Researcher: The target is a cyclophilin-like fold protein from Furfurilactobacillus: MLIMLSDTLTGSANQQSSNSNIVVQIGRQRFKATLNDSVAARNLQRKLPMSVKFCNSPGFEEKIADLKQPLRISGMTAGGNPDVGSIAYWSPDQRLVFYWGNVGYYQGIHIIGHFDGNKFRKTVQHLGPKQTVTIRATK

The starting binder is a nanobody, numbered sequentially along its chain: EVQLVESGGGVVQPGGSLRLSCVASRISVSITIMAWYRQTPGNQRDWLATIKINGSTRYADSVKGRFTVSRDNAKNTVYLQMNSLRPEDTALYYCRDYMGKYWGQGTLVTVSS

Predicted starting complex, target first:
Amino acid sequence: MLIMLSDTLTGSANQQSSNSNIVVQIGRQRFKATLNDSVAARNLQRKLPMSVKFCNSPGFEEKIADLKQPLRISGMTAGGNPDVGSIAYWSPDQRLVFYWGNVGYYQGIHIIGHFDGNKFRKTVQHLGPKQTVTIRATK
Amino acid sequence: EVQLVESGGGVVQPGGSLRLSCVASRISVSITIMAWYRQTPGNQRDWLATIKINGSTRYADSVKGRFTVSRDNAKNTVYLQMNSLRPEDTALYYCRDYMGKYWGQGTLVTVSS
């Protein structure tokens, strides 16, 4: 289990609504993504950088990783309808979710960001069990 | 916490049929996505079939046309109807809910003459 370093990305008082850019590294590949300005997305951003282990979800078009700590979801809708490339938080079990296909609306899913472009899809679809993914904020 | 109990396995001849049951507790099958898997000794679990909240279904190519997933919301149960069984369908069969983390004990299906 990798120790998550605290990040000092507390924004200035004037940046409450801006989206945040992140890099998702899978093996030797790096993929840009954008966190939205939801409370869960901002809570995740404050915990970057992080390393998490993803596992297979055969039969479902997403990949999941357990987080060490829950994200805040106050004020967010009860569920969401992710699309290809959505990054989401599964609140019942405190999991980070990468979607490589369409699953449909599901209560407990909170959309917190999206991969930029479509280069992520094949690599995310083929994430193996126990594969470590690192996530970092960009400046 | 969610509990899923598989049953209905047994010994059947090639060409035969079985219906497996997955009884859920602490979760309603009407509001979650459910799936069936199987495992042979020494191998990873293989996905077989998924039923979504709206009732739509998906199948692995190896079982498409032979297996049918369904549910009965009143009994909080998901079924796997397995037809035209072959010796290679011999395995331990599991159900699982969407985002489920742990596997149960499963139900054993043996297809032999």
């Amino acid at each position: 289990m990798l120790i998550m370093l605290s990040d000092t990305l507390t924004g200035s008082a004037n940046q409450q609504s801006s989206n945040s850019n992140i890099v998702v590294q899978i093996g030797r590949q790096r993929f840009k993504a954008t966190l939205n300005d939801s409370v869960a997305a901002r809570n995740l951003q404050r915990k970057l950088p992080m390393s998490v282990k993803f596992c297979n979800s055969p039969g479902f078009e997403e990949k999941i990783a357990d987080l060490k700590q829950p994200l805040r979801i106050s004020g967010m809708t009860a569920g969401g309808n992710p699309d290809v490339g959505s990054i989401a938080y599964w609140s019942p079990d405190q999991r980070l979710v990468f979607y490589w296909g369409n699953v449909g609306y599901y209560q407990g899913i909170h959309i917190i960001g999206h991969f930029d472009g479509n280069k992520f899809r094949k690599t995310v679809q083929h994430l193996g069990p126990k594969q470590t993914v690192t996530i970092r904020a960009t400046k | 916490e969610v509990q899923l109990v598989e049953s209905g396995g047994g010994v059947v001849q090639p060409g035969g049929s079985l219906r497996l049951s997955c009884v859920a507790s602490r979760i309603s099958v009407s509001i979650t996505i459910m799936a069936w898997y199987r495992q042979t000794p020494g191998n990873q679990r293989d996905w077989l079939a998924t039923i979504k909240i709206n009732g739509s279904t998906r199948y692995a190519d190896s079982v498409k046309g032979r297996f049918t997933v369904s549910r009965d919301n009143a009994k909080n149960t998901v079924y796997l109807q397995m037809n035209s069984l072959r010796p290679e369908d011999t395995a331990l069969y599991y159900c699982r809910d969407y985002m489920g983390k742990y596997w149960g004990q499963g139900t054993l299906v043996t297809v032999s003459s």

What does the site look like?

Modeller: Target loops supply Pro58, Gly59, Phe60, Glu61, Asp93, Val103 and Tyr106, and strands supply Glu62, Ile64, Trp90, Arg95, Tyr99 and Ile109. The binder's Ile33, Ala35, Thr50 and Tyr98 surround target Phe60, while its framework Tyr37 and Trp47 rest against target Pro58. All structures and binding outcomes here are computed, not measured.

Researcher: Is Tyr98→Asn, in CDR3, predicted to be better, worse or a tie?

Modeller: Far better, so it carries forward. Tyrosine hydrogen-bonds to target Tyr99. Asparagine gives up that bond and the contact with target Val103, but hydrogen-bonds to target Glu62 and Tyr106 while staying against Phe60. Binder Ile33 and Met99 also gain hydrophobic contacts, suggesting that the small amide lets its neighbours settle closer.

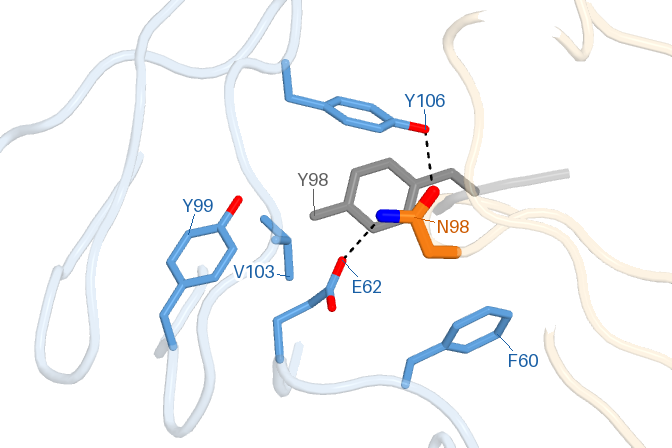
Tyr98→Asn near target Phe60, Glu62 and Tyr106, with the old side chain gray, the new one orange and target residues blue. Each close-up shows one of several predicted models, with close polar atoms joined by dashes; only those that persist from model to model count as bonds in the text.

Researcher: Should Ile33→Phe/Asn98→Phe count as a gain in predicted binding?

Modeller: No, it loses heavily and has no reliable pose. Ile33, in CDR1, normally lies against target Phe60 and Val103. Two added rings may crowd that area, and phenylalanine cannot make Asn98's side-chain hydrogen bonds.

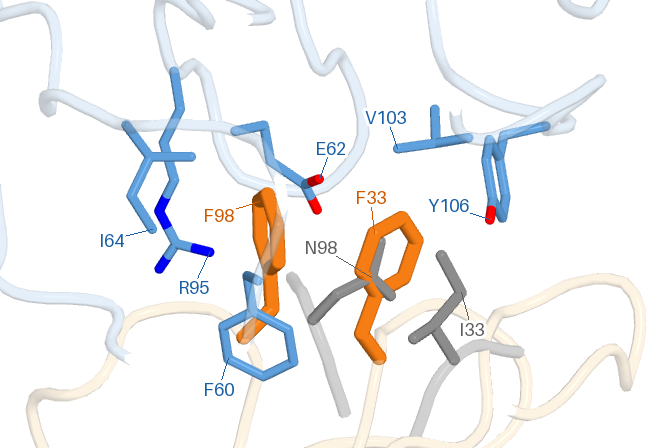
Ile33→Phe/Asn98→Phe near target Phe60, Glu62, Val103 and Tyr106.

Researcher: Does Ile33→Phe/Thr50→Pro improve, impair or maintain binding?

Modeller: It likely impairs it severely, and the placement is uncertain. Proline cannot supply the hydrogen bond from Thr50, in CDR2, to the target's Gly59 backbone, and may distort the binder's strand. Phe33 could equally be responsible.

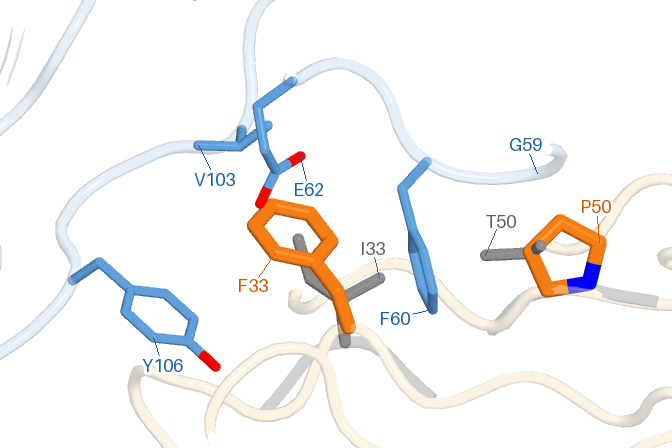
Ile33→Phe/Thr50→Pro laid onto the earlier pose, near target Gly59, Phe60 and Val103.

Researcher: How does Met34→Val/Asp97→Trp change binding?

Modeller: It boosts predicted binding and becomes the best design so far. Position 34 only grazes target Phe60 with either side chain. Asp97 is similarly marginal, whereas tryptophan reaches target Trp90 and Tyr106. That aromatic packing is a plausible cause, though Val34 may contribute.

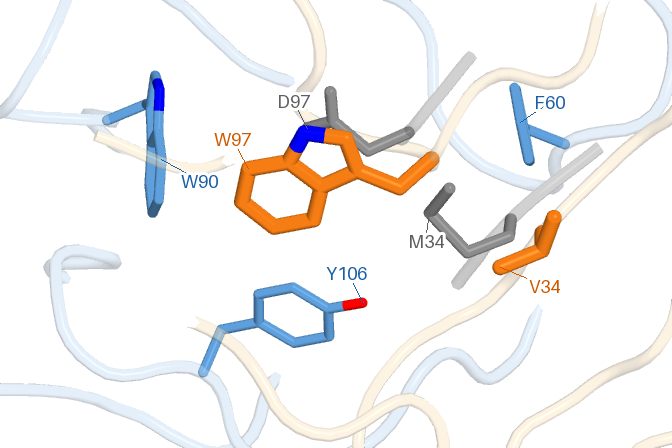
Met34→Val/Asp97→Trp near target Phe60, Trp90 and Tyr106.

Researcher: How would you rate Thr32→Val/Lys101→Asn?

Modeller: Worse, by prediction. Position 32 remains at the edge of target Tyr106. Asn101 keeps lysine's contact with target Arg95 and adds a hydrogen bond to it, so the contacts do not explain the decline.

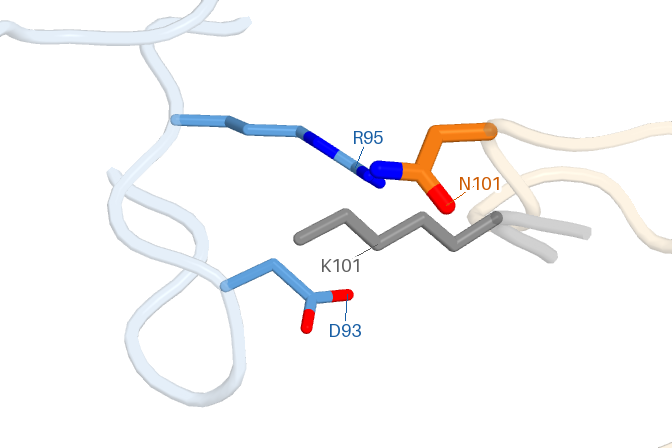
Lys101→Asn near target Asp93 and Arg95.

Researcher: Is Asn98→Glu a gain-of-binding variant?

Modeller: No, the predicted loss is large. Glutamate still touches target Phe60, Glu62 and Tyr106, but loses both hydrogen bonds and puts a negative charge beside Glu62. Repulsion probably adds to the cost, which a new bond from binder Thr32 to target Tyr106 does not cover.

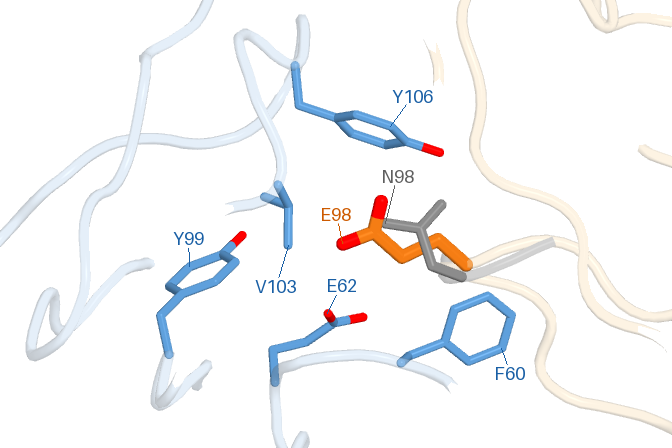
Asn98→Glu near target Phe60, Glu62 and Tyr106.

Researcher: What is your estimate for Ile33→Val/Lys101→Pro?

Modeller: It likely impairs binding. The shorter valine keeps target Phe60 and a backbone hydrogen bond to Tyr106, but no longer reaches Val103. Proline loses most of Lys101's contact with target Arg95. Either loss could matter.

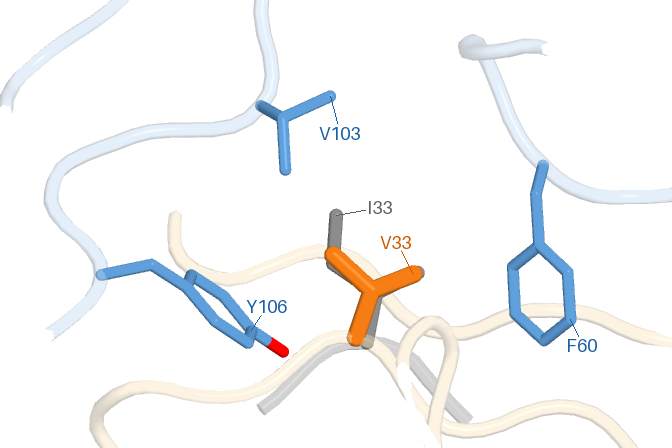
Ile33→Val near target Phe60, Val103 and Tyr106.

Researcher: What does Ile33→Ser/Asn98→Tyr do to binding?

Modeller: It sharply erodes predicted binding, leaving no dependable pose. Serine lacks isoleucine's hydrophobic bulk for target Phe60 and Val103, and tyrosine reverses the earlier favorable substitution.

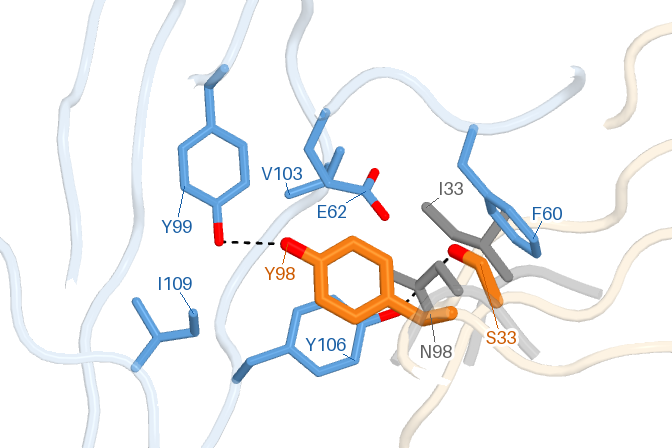
Ile33→Ser/Asn98→Tyr near target Phe60, Glu62, Val103 and Tyr106.

Researcher: Is Thr50→Gln/Ile53→Met, both in CDR2, better, worse or a tie?

Modeller: A predicted tie, so it is not kept. Gln50 loses the hydrogen bond to target Gly59, while Met53 meets target Tyr106 as isoleucine does. Binder Trp47 and Trp97 lose contacts, and binder Ile31 gains a backbone hydrogen bond to target Tyr106. These changes may offset one another.

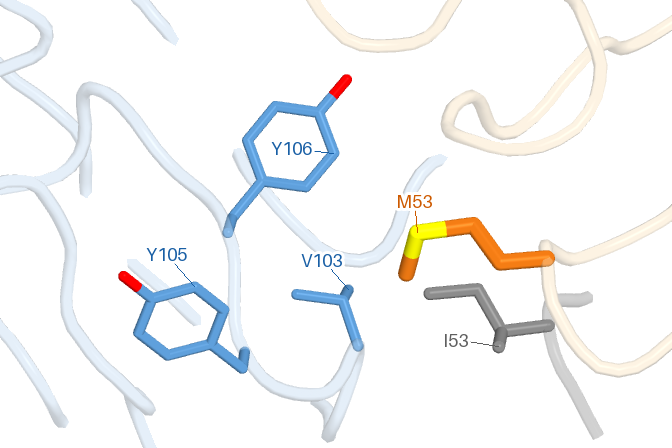
Ile53→Met near target Val103, Tyr105 and Tyr106.

Researcher: Does Trp97→Leu/Lys101→Leu gain binding?

Modeller: No, it is predicted to lose binding. Leu101 adds target Cys55 and Ile64 to its Arg95 contact, but Leu97 lets go of target Trp90 and Tyr106. The new hydrophobic contacts may not make up for the missing ring.

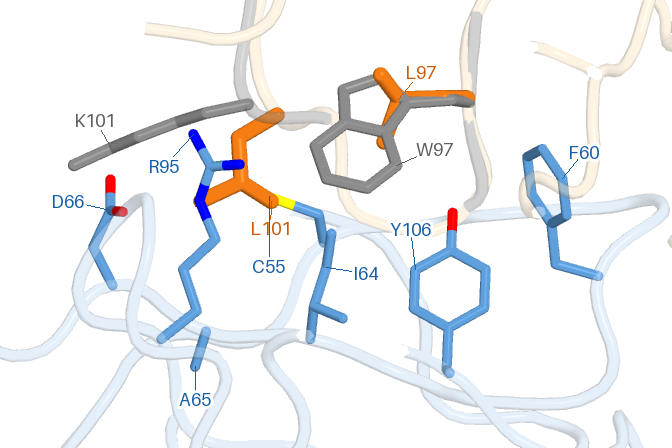
Trp97→Leu/Lys101→Leu, with the old binder laid onto the new pose, near target Cys55, Ile64, Arg95 and Tyr106.

Researcher: Would Ile33→Met/Asn98→Arg improve, impair or maintain binding?

Modeller: It likely impairs it greatly. Arginine forms a salt bridge with target Glu62, but asparagine's two hydrogen bonds go. Met33 keeps target Phe60 and Val103 while losing the backbone bond to Tyr106. Complementary charge does not rescue this pair, perhaps because arginine is too long for the space.

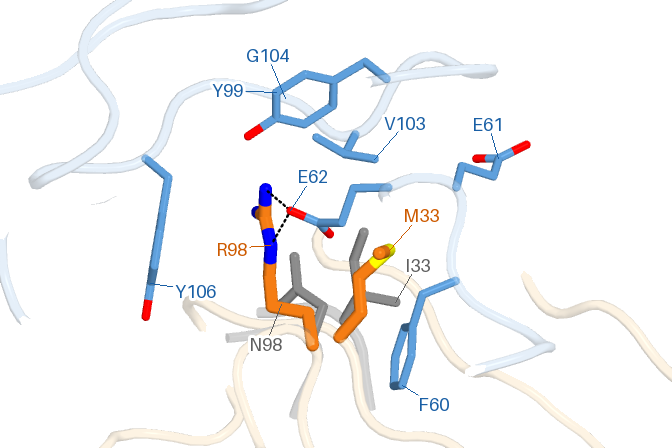
Ile33→Met/Asn98→Arg near target Phe60, Glu62, Val103 and Tyr106.

Researcher: How does Arg96→Gln, at the base of CDR3, affect binding?

Modeller: It erodes predicted binding drastically, with no trustworthy placement. Arg96 only brushes target Phe60, so direct contacts do not explain this. It may support the shape of CDR3.

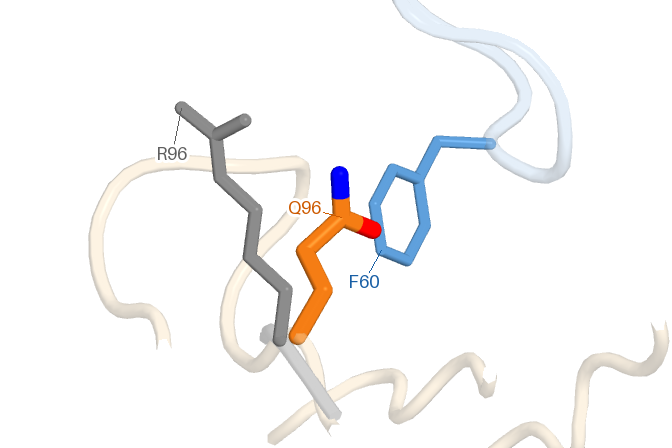
Arg96→Gln laid onto the earlier pose, near target Phe60.

Researcher: What rating does Ile31→Ser/Arg96→Thr get?

Modeller: Far worse in the prediction, and the pose is unresolved. Ile31, in CDR1, hardly meets target Tyr106. Since replacing Arg96 alone is so costly, its loss is the likelier cause, although Ser31 may contribute.

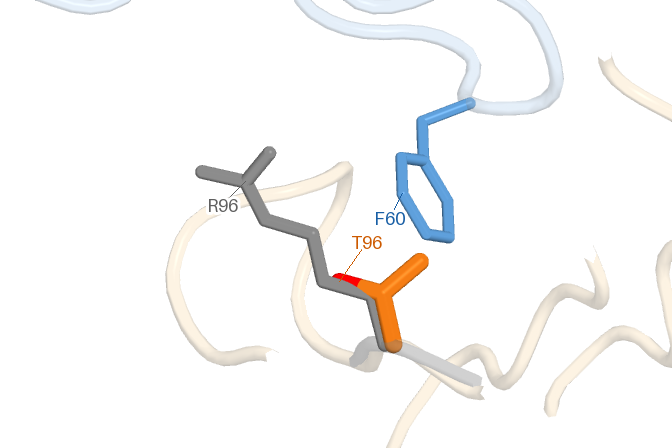
Arg96→Thr laid onto the earlier pose, near target Phe60.

Researcher: Should Trp97→Asp/Asn98→Tyr count as a gain?

Modeller: No, predicted binding falls steeply. Both positions revert to their starting residues. Asp97 gives up the packing against target Trp90 and Tyr106, and Tyr98 trades the hydrogen bonds to target Glu62 and Tyr106 for one to Tyr99. Keeping binder Val34 is not enough.

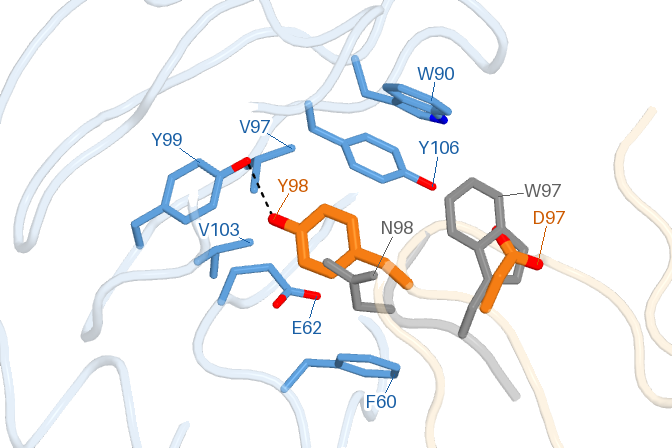
Trp97→Asp/Asn98→Tyr near target Glu62, Trp90, Tyr99 and Tyr106.

Researcher: What do you expect from Lys52→Leu, in CDR2?

Modeller: It likely impairs binding severely. In the best design so far, Lys52 forms a salt bridge with target Glu61, whereas leucine makes no stable target contact. With only one substitution, this argues that the charge pair matters.

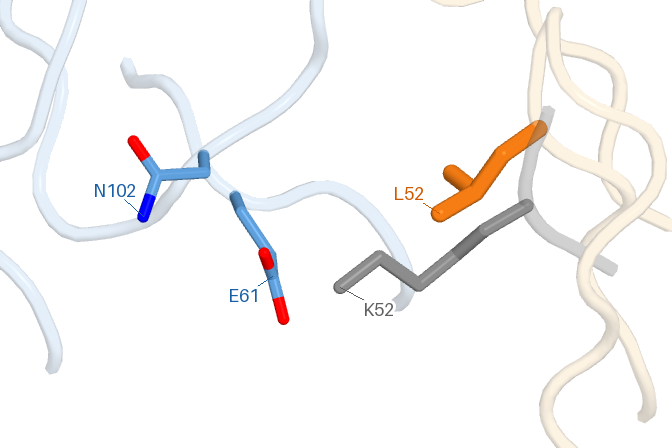
Lys52→Leu near target Glu61 and Asn102.

Researcher: How does Asn98→Leu/Met99→Phe change binding?

Modeller: It erodes predicted binding. Phe99 keeps methionine's contacts with target Ile64, Trp90 and Tyr106, adding Val97, Ile109 and a backbone bond to Arg95. Leu98 resembles asparagine in size and touches the same residues, but cannot make its hydrogen bonds. That loss may outweigh the extra packing, and binder Trp97 also slips off target Tyr106.

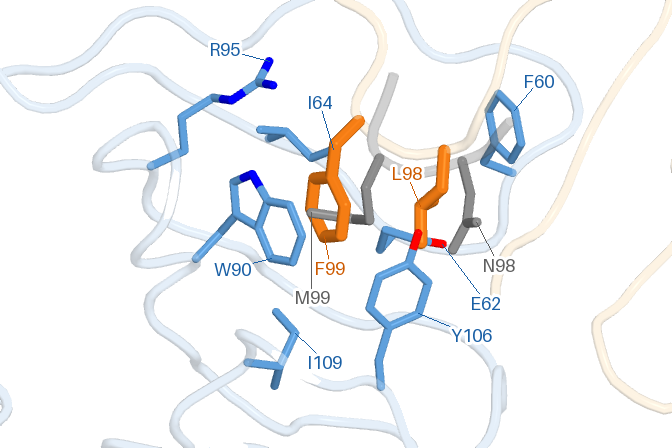
Asn98→Leu/Met99→Phe near target Glu62, Ile64, Trp90 and Tyr106.

Researcher: Is Ala35→Trp, in CDR1, better, worse or a tie?

Modeller: It is predicted to be far worse, with no convincing pose. Alanine's methyl group already lies against target Phe60, so there is probably no room for an indole ring.

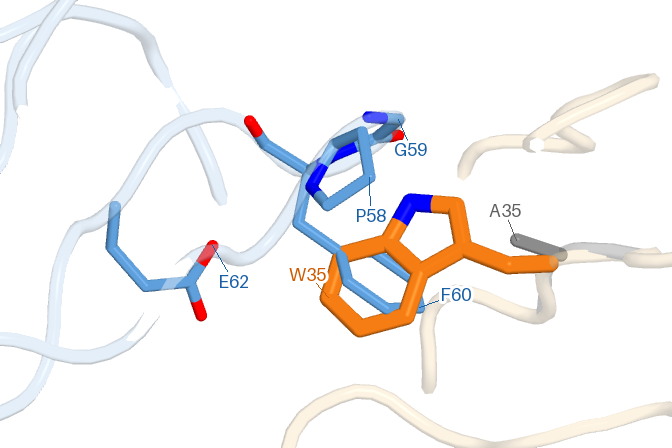
Ala35→Trp laid onto the earlier pose, near target Pro58, Gly59 and Phe60.

Researcher: Is Ile31→Ala/Arg58→Lys a gain-of-binding variant?

Modeller: Yes, the predicted gain is large, and both carry forward. Position 31 stays at the fringe of target Tyr106, and binder position 58, in CDR2, shifts its faint contact from target Gly59 to Glu61. Binder Thr32 now rests against and hydrogen-bonds to target Tyr106, which binder Trp97 leaves, and binder Lys101 reaches target Asp93. The benefit may be indirect, but Thr32's bond also appears in weaker variants, so the contacts explain it only partly.

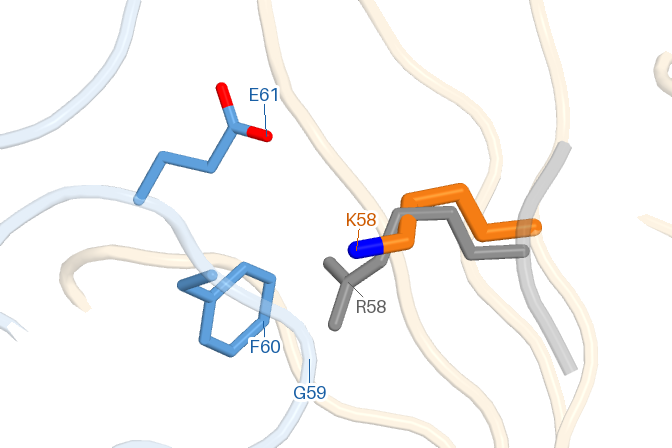
Arg58→Lys near target Gly59, Phe60 and Glu61.

Researcher: Which design is best overall?

Modeller: The one carrying Ile31→Ala/Met34→Val/Arg58→Lys/Asp97→Trp/Tyr98→Asn, which has a confidently modelled interface and is predicted to bind far better than the start: EVQLVESGGGVVQPGGSLRLSCVASRISVSATIVAWYRQTPGNQRDWLATIKINGSTKYADSVKGRFTVSRDNAKNTVYLQMNSLRPEDTALYYCRWNMGKYWGQGTLVTVSS

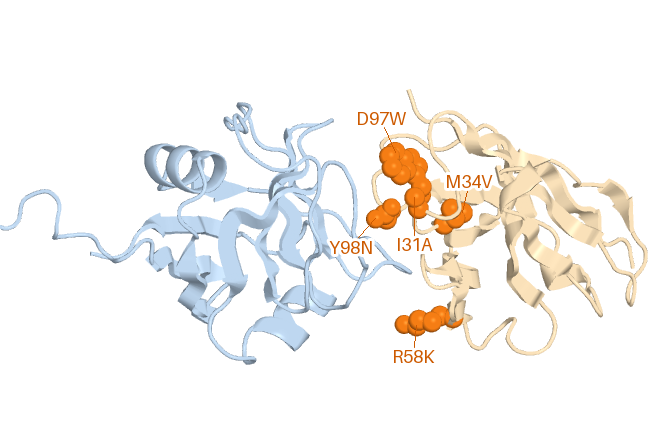
The final complex, with the target pale blue, the binder pale orange and side chains that differ from the start as orange spheres.

Researcher: What does this target want from a binder?

Modeller: The predictions favor a snug fit around target Phe60, with a small Ala35, a hydrophobic Ile33 and, most clearly, a neutral Asn98 that hydrogen-bonds to target Glu62 and Tyr106. Binder Trp97 and Met99 supply aromatic and hydrophobic cover for the patch around target Trp90. Binder Lys52 and Lys101 pair with target Glu61 and Asp93, with the stronger evidence for Lys52. Binder Tyr37, Trp47 and Thr50 hold the target's Pro58 and Gly59, while binder Thr32 and Ile53 meet its Tyr106.

The predictions argue against bulk at binder position 35, an acid or a large ring at 98, and removing Lys52 or Arg96. Residues with little direct contact can still matter, and an added contact is no sure gain when it comes with the loss of well-placed hydrogen bonds.